Q: This site on an mRNA interferase from Thermus mixes exposed rings with charges of both signs, largely on loops. How can a minibinder cover the greasy parts while satisfying the charged ones?

The target sequence is: MELRRGDILLVDFDPGSPGEAAKVRPAILVTNDVANAYSPVVVVVPLTSNISRIYPFELFLPADRTGLDRDSKAQVQLIRHVHRRRVRAHLGTLPGDLLEALDIRIREHLGLE

The starting binder is: QIRFNFSPEDRPLGLAALGWYEFNYTRARARGDRARMRELTRDGEAFFADSPDPLAELRRLLA

Predicted structure:
């Protein structure tokens, strides 16, 4: 599967502790495309449909802009690496303006210029 | 003690949000970015609109 920055991917974030069920969640791919092509490890920002509160380091993602079945948010505070084998499906691609907004959230949360 | 209109398990994220606004406002001020300072103030006041204590603290920190 070809991976491109800004892709909305279905990712298996398991395993957690022994006895925990596998968690499969959508996420945004944020590693550069050279890393996406060649690295066994990529970096993603998980999504959730729990939008009751959207923190300033999170980004609201309307369902009609992502192709997901529900409105979601990107949780920049949960940015993490995953091995590429954990990518289960390609769900869509973030529109360019939402990817730019996500980039701003990442820079501000990580303290980057 | 700052009282949030958050569940107890979400209170640490509420504190993190308050600190996030102060951190980024301070950086915007240091570089003279007045447009960003205004955005952070507006967005922070909206975020804490239902939480009087954090809202007051935000206003004090960004004064």
């Amino acid at each position: 599967m070809e991976l491109r920055r800004g892709d909305i991917l279905l990712v298996d974030f398991d395993p957690g502790s022994p006895g925990e069920a596998a968690k499969v969640r959508p996420a945004i791919l944020v590693t550069n495309d050279v890393a996406n092509a060649y690295s066994p490890v990529v970096v993603v920002v998980p999504l959730t449909s729990n939008i009751s509160r959207i923190y300033p380091f999170e980004l609201f993602l309307p369902a009609d802009r992502t192709g997901l079945d529900r409105d979601s948010k990107a949780q920049v505070q949960l940015i993490r690496h995953v091995h590429r084998r954990r990518v289960r499906a390609h769900l869509g691609t973030l529109p360019g303006d939402l990817l730019e907004a996500l980039d701003i959230r990442i820079r501000e949360h990580l303290g980057l210029e | 003690q700052i009282r949030f209109n958050f569940s107890p398990e979400d209170r640490p994220l509420g504190l993190a949000a308050l600190g996030w606004y102060e951190f980024n406002y301070t950086r915007a001020r240091a570089r003279g970015d007045r447009a960003r300072m205004r955005e952070l103030t507006r967005d922070g006041e909206a975020f804490f609109a239902d939480s009087p204590d954090p809202l007051a603290e935000l206003r004090r920190l960004l004064a």

A: The binder's first helix lies across target Y55, P56 and F57 and extends toward target E108 and E113, while its second helix and an early loop approach target R53. Every structure and binding effect here is a model's prediction, with no experiment behind it.

Q: Binder D10 only grazes target Y55. What does the mutation D10E do?

A: This candidate is expected to be a stronger binder and becomes the best design so far. E10 forms a salt bridge with target R53 and a hydrogen bond to Y55. The extra methylene probably brings the same charge within better reach.

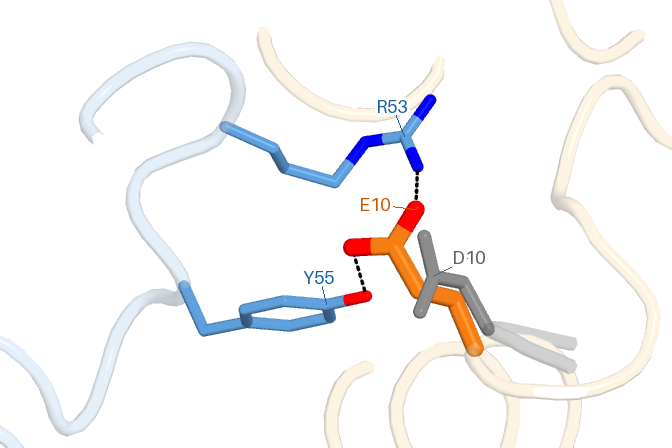
D10E beside target R53 and Y55, with the old side chain gray, the new one orange and target residues blue. Only one of the repeated predictions is pictured each time, with dashes for its possible hydrogen bonds; the description keeps to bonds found in a majority of the models.

Q: What about adding R3N, F6W and R11E? F6 rests against target R53 and Y55, while R3 and R11 make no lasting contact.

A: A stronger binder is expected, so all three are kept. W6 keeps both partners and the other two stay uninvolved, though hydrogen bonds from binder N5 to target R53 and from E10 to target Y55 disappear. The broader indole may cover the arginine better, but this candidate cannot separate the mutations.

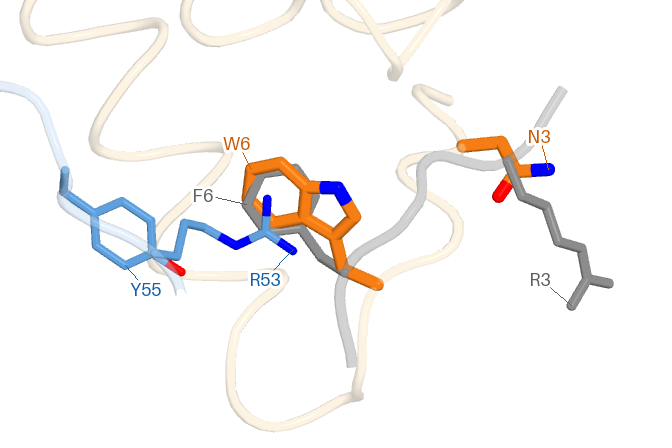
F6W and R3N, with target R53 and Y55.

Q: How do E10S, A17P and F47L fare? E10 pairs with target R53, A17 touches target P56, and F47 lies against target R53, Y55 and P56.

A: The expectation is a much weaker binder, with no reliable placement on the target. Serine gives up the charge, proline tends to break helices and leucine lacks the ring; any could contribute.

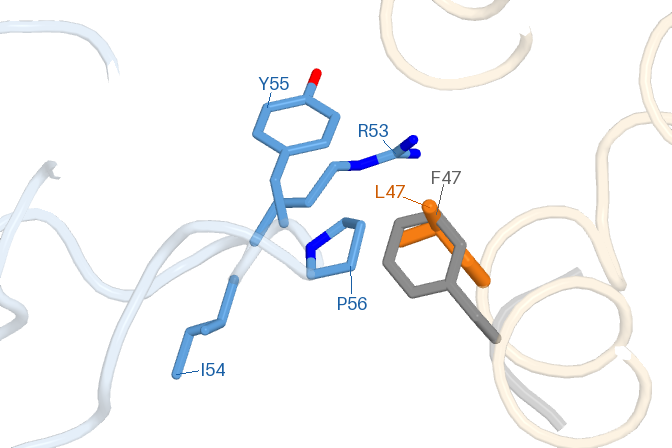
F47L, with target R53, I54, Y55 and P56.

Q: And G14M, A17Y and R27Y? G14 brushes target Y55, A17 meets target P56, and R27 hydrogen-bonds to the backbone of target G111 and L112.

A: This should be a far weaker binder, and its position is uncertain. Bulky replacements for glycine and alanine may crowd the interface, and tyrosine cannot reproduce arginine's hydrogen bonding.

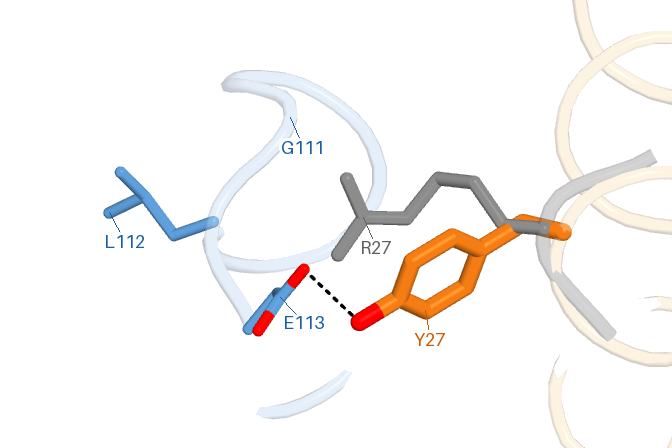
R27Y, with target G111, L112 and E113.

Q: E10 pairs with target R53, L13 contacts target Y55, and R36 pairs with target E108. What follows from E10R, L13M and R36I?

A: A much weaker binder is expected, without a trustworthy pose. Removing both salt bridges and putting a positive charge near R53 is a plausible cause, though methionine's part is unknown.

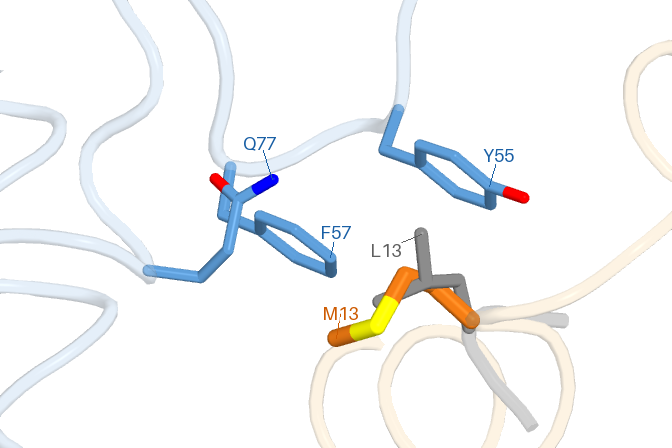
L13M, with target Y55, F57 and Q77.

Q: Binder P12, R34 and P54 have no steady hold on the target. What happens with P12E, R34T and P54A?

A: The candidate is expected to be a stronger binder and becomes the best design so far. The new residues make no steady contact either. However, E10 now lies against target R53 and bonds to target Y55 through a backbone hydrogen bond, and L13 reaches target F57, while W6 leaves Y55. Replacing helical prolines may steady the fold, an indirect effect the contacts cannot establish.

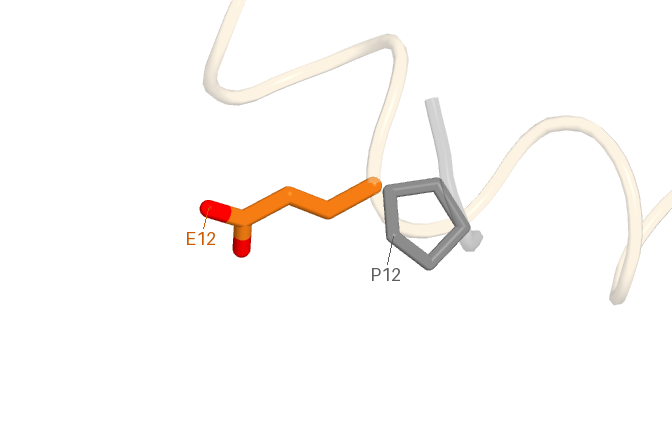
P12E, with no target residue near enough to draw.

Q: What of W6F, E10D and F47M? All three original residues touch target R53; E10 also holds target Y55, and F47 covers Y55 and target P56.

A: Together they give what is expected to be a much weaker binder. F6 touches R53 and Y55, but D10 has no salt bridge, and M47 loses P56 despite gaining a backbone hydrogen bond with R53. The smaller or more flexible side chains may enclose this loop less well.

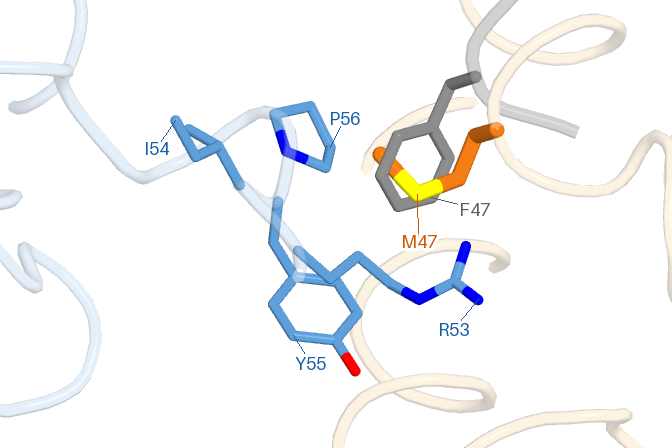
F47M, with target R53, I54, Y55 and P56.

Q: Suppose F47M comes with E10R and A17I, changing the residues on target R53, Y55 and P56?

A: Expect a far weaker binder. R10 hydrogen-bonds to Y55 without pairing with R53, I17 touches Y55 and P56, and M47 retains only Y55. Binder L13 and A16 lose target F57, and binder R36 sits near the like charge of target R105. Charge reversal and crowding may both matter.

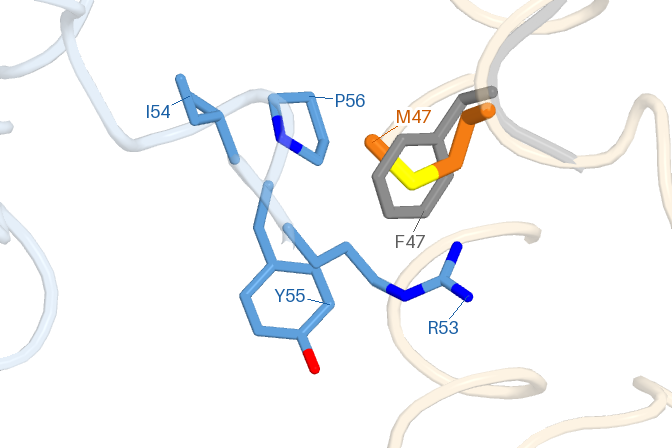
F47M, with target R53, I54, Y55 and P56.

Q: W6 leans on target R53. What does W6F do alone?

A: It is expected to make a much weaker binder. F6 touches R53 and Y55, but E10 stops packing against R53, binder D50 loses its salt bridge to R53, and L13 loses target F57. This isolates position 6 and suggests that tryptophan helps organize the surrounding contacts.

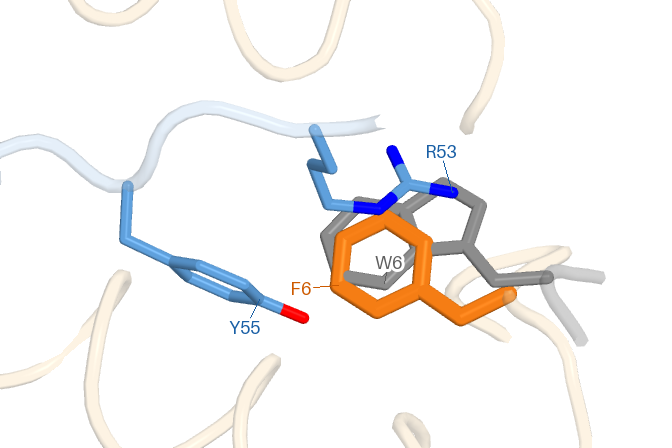
W6F, with target R53 and Y55.

Q: And W6F with N24Q and F47L? Besides W6 on target R53, this involves N24 on target E108 and F47 on target R53, Y55 and P56.

A: Here too a far weaker binder is predicted. F6 and L47 both touch R53 and Y55, but L47 misses P56, Q24 only skims E108, and E10 loses its salt bridge. W6F is costly alone, so the others' share is unclear.

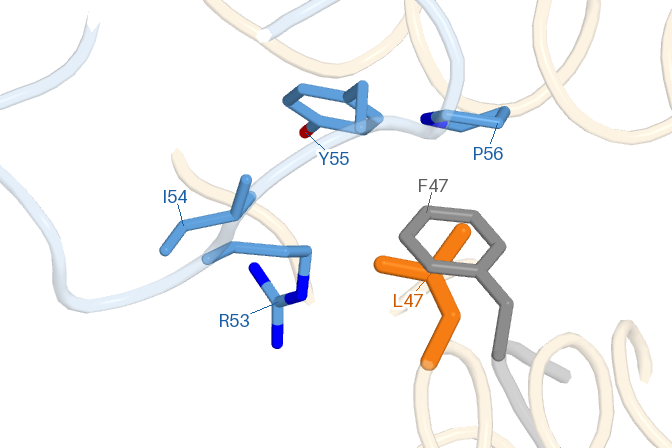
F47L, with target R53, I54, Y55 and P56.

Q: How about W6R, L13I and F47Y? W6 meets target R53, L13 spans target Y55 and F57, and F47 covers R53 through Y55 and P56 contacts as well.

A: The candidate is expected to be a much weaker binder, and no dependable pose emerges. R6 could repel R53, while isoleucine's branching or tyrosine's hydroxyl might fit poorly.

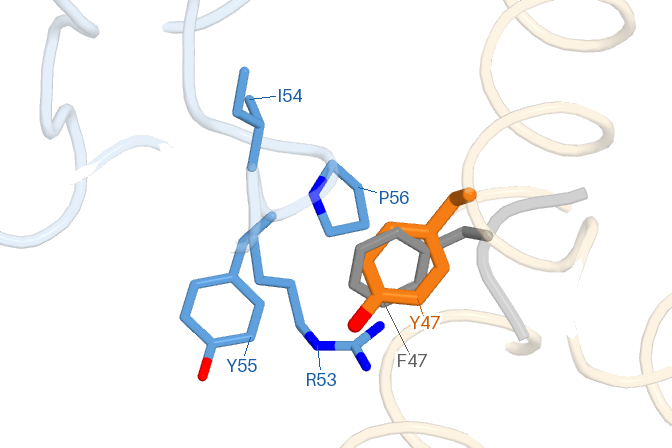
F47Y, with target R53, I54, Y55 and P56.

Q: E9 grazes target N50 and Y55, W6 rests on target R53, and L13 on Y55 and target F57. What do W6L, E9R and L13N bring?

A: They are expected to make a far weaker binder. L6 hardly reaches R53 and Y55, R9 finds no partner, and N13 keeps only Y55. Lost nonpolar coverage probably outweighs a new salt bridge between binder R31 and target E113.

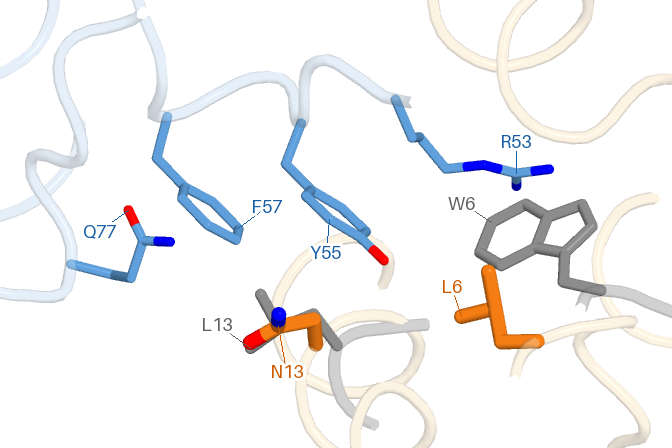
L13N and W6L, with target R53, Y55, F57 and Q77.

Q: What about E10D alone, given E10's hold on target R53 and Y55?

A: A weaker binder is expected. D10 keeps those interactions and even adds a hydrogen bond to Y55, so the contacts don't explain the result. Glutamate may reach with less strain or suit the helix better, consistent with D10E earlier.

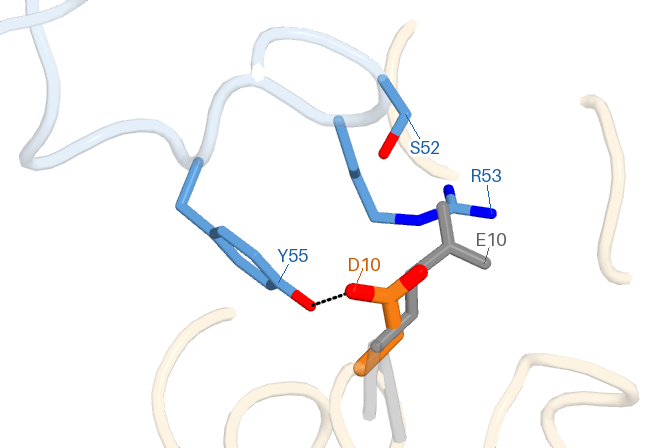
E10D, with target S52, R53 and Y55.

Q: Consider A16W, W20E and Y21I. A16 touches target F57, W20 spans target P56, F57, E108 and H109, and Y21 meets P56.

A: This combination should be a much weaker binder. W16 touches F57 and target Q77, I21 keeps P56, and E20 touches F57 and hydrogen-bonds to H109 but loses P56 and E108. Trading a broad ring for a charge near E108 is a likely contributor.

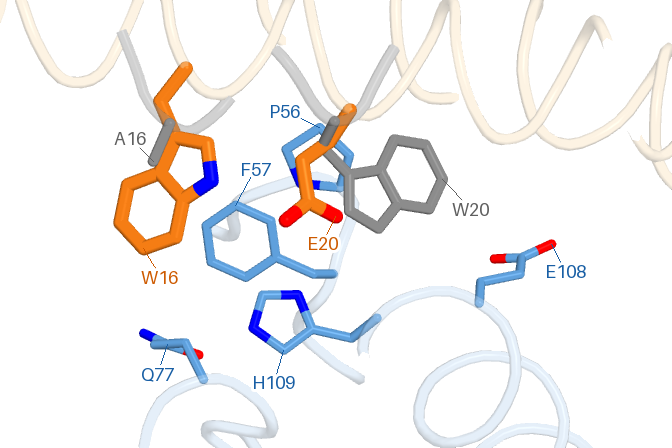
W20E and A16W, with target P56, F57, Q77, E108 and H109.

Q: What comes of Y21I, R27E and F47V? Y21 touches target P56, R27 holds target G111, L112 and E113, and F47 covers target R53, Y55 and P56.

A: The prediction is a far weaker binder. I21 retains P56, V47 loses it, and E27 has no steady partner. Binder F23 also leaves target G111. Glutamate probably suits neither the backbone oxygens nor the acidic E113 there.

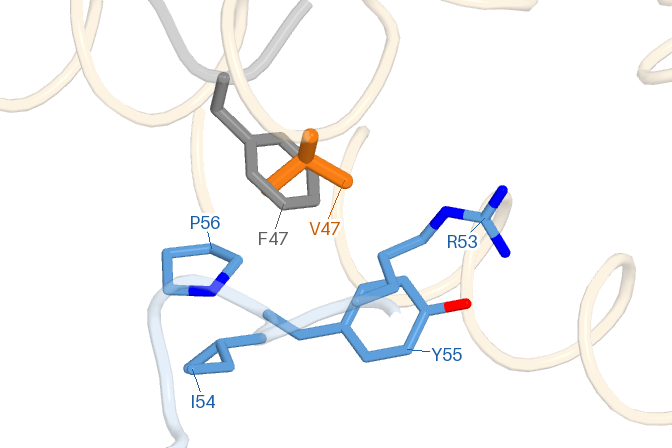
F47V, with target R53, I54, Y55 and P56.

Q: And R36Y, F47L and D50A? R36 pairs with target E108, D50 with target R53, and F47 lies on R53 and target Y55 and P56.

A: They are expected to yield a much weaker binder. Y36 and A50 make no lasting contact, and L47 keeps only Y55. The lost salt bridges and reduced packing could each be responsible.

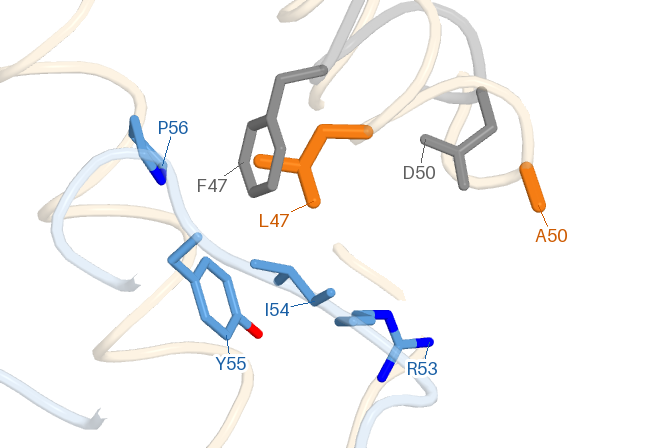
F47L and D50A, with target R53, I54, Y55 and P56.

Q: What happens with W6F, E9P and E10H, where W6 and E10 hold target R53, E10 also bonds to target Y55, and E9 brushes Y55 and target N50?

A: A far weaker binder is expected, and the pose shifts. F6 now meets target A21, R25 and T48, P9 has no steady contact, and H10 hydrogen-bonds to Y55. Losing both grips on R53 may let the binder move.

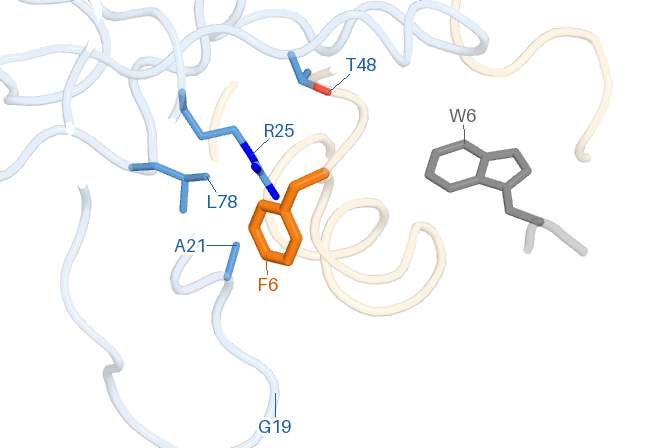
W6F with the old binder laid onto the new pose, showing target G19, A21, R25, T48 and L78.

Q: Which design is best overall?

A: It carries R3N, F6W, D10E, R11E, P12E, R34T and P54A. It is expected to be a much stronger binder than the start, with a confidently predicted interface.

Its sequence is: QINFNWSPEEEELGLAALGWYEFNYTRARARGDTARMRELTRDGEAFFADSPDALAELRRLLA

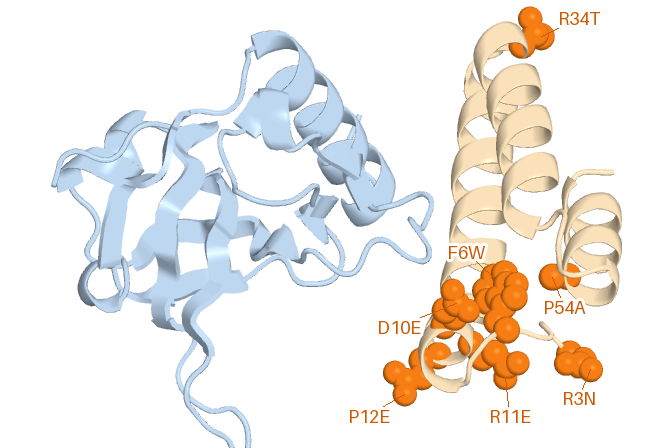
The final complex, with the target pale blue, the binder pale orange and changed side chains as orange spheres.

Q: So what does this target want from a binder?

A: The predictions favor surrounding target R53 with binder W6, E10 and D50. Single mutations support tryptophan over phenylalanine at position 6 and glutamate over aspartate at 10.

Evidence elsewhere comes from combined mutations and is less certain. Target Y55, P56 and F57 appear to suit nonpolar coverage from binder L13, W20, Y21 and F47, with a small alanine at 17. Target E108 and E113 are met by positive charges, binder R36 and R27. Away from the interface, replacing helical prolines may help.

The predictions disfavor positive charge facing R53, acids facing the target's glutamates, smaller substitutes for the aromatics, and bulk or proline at position 17.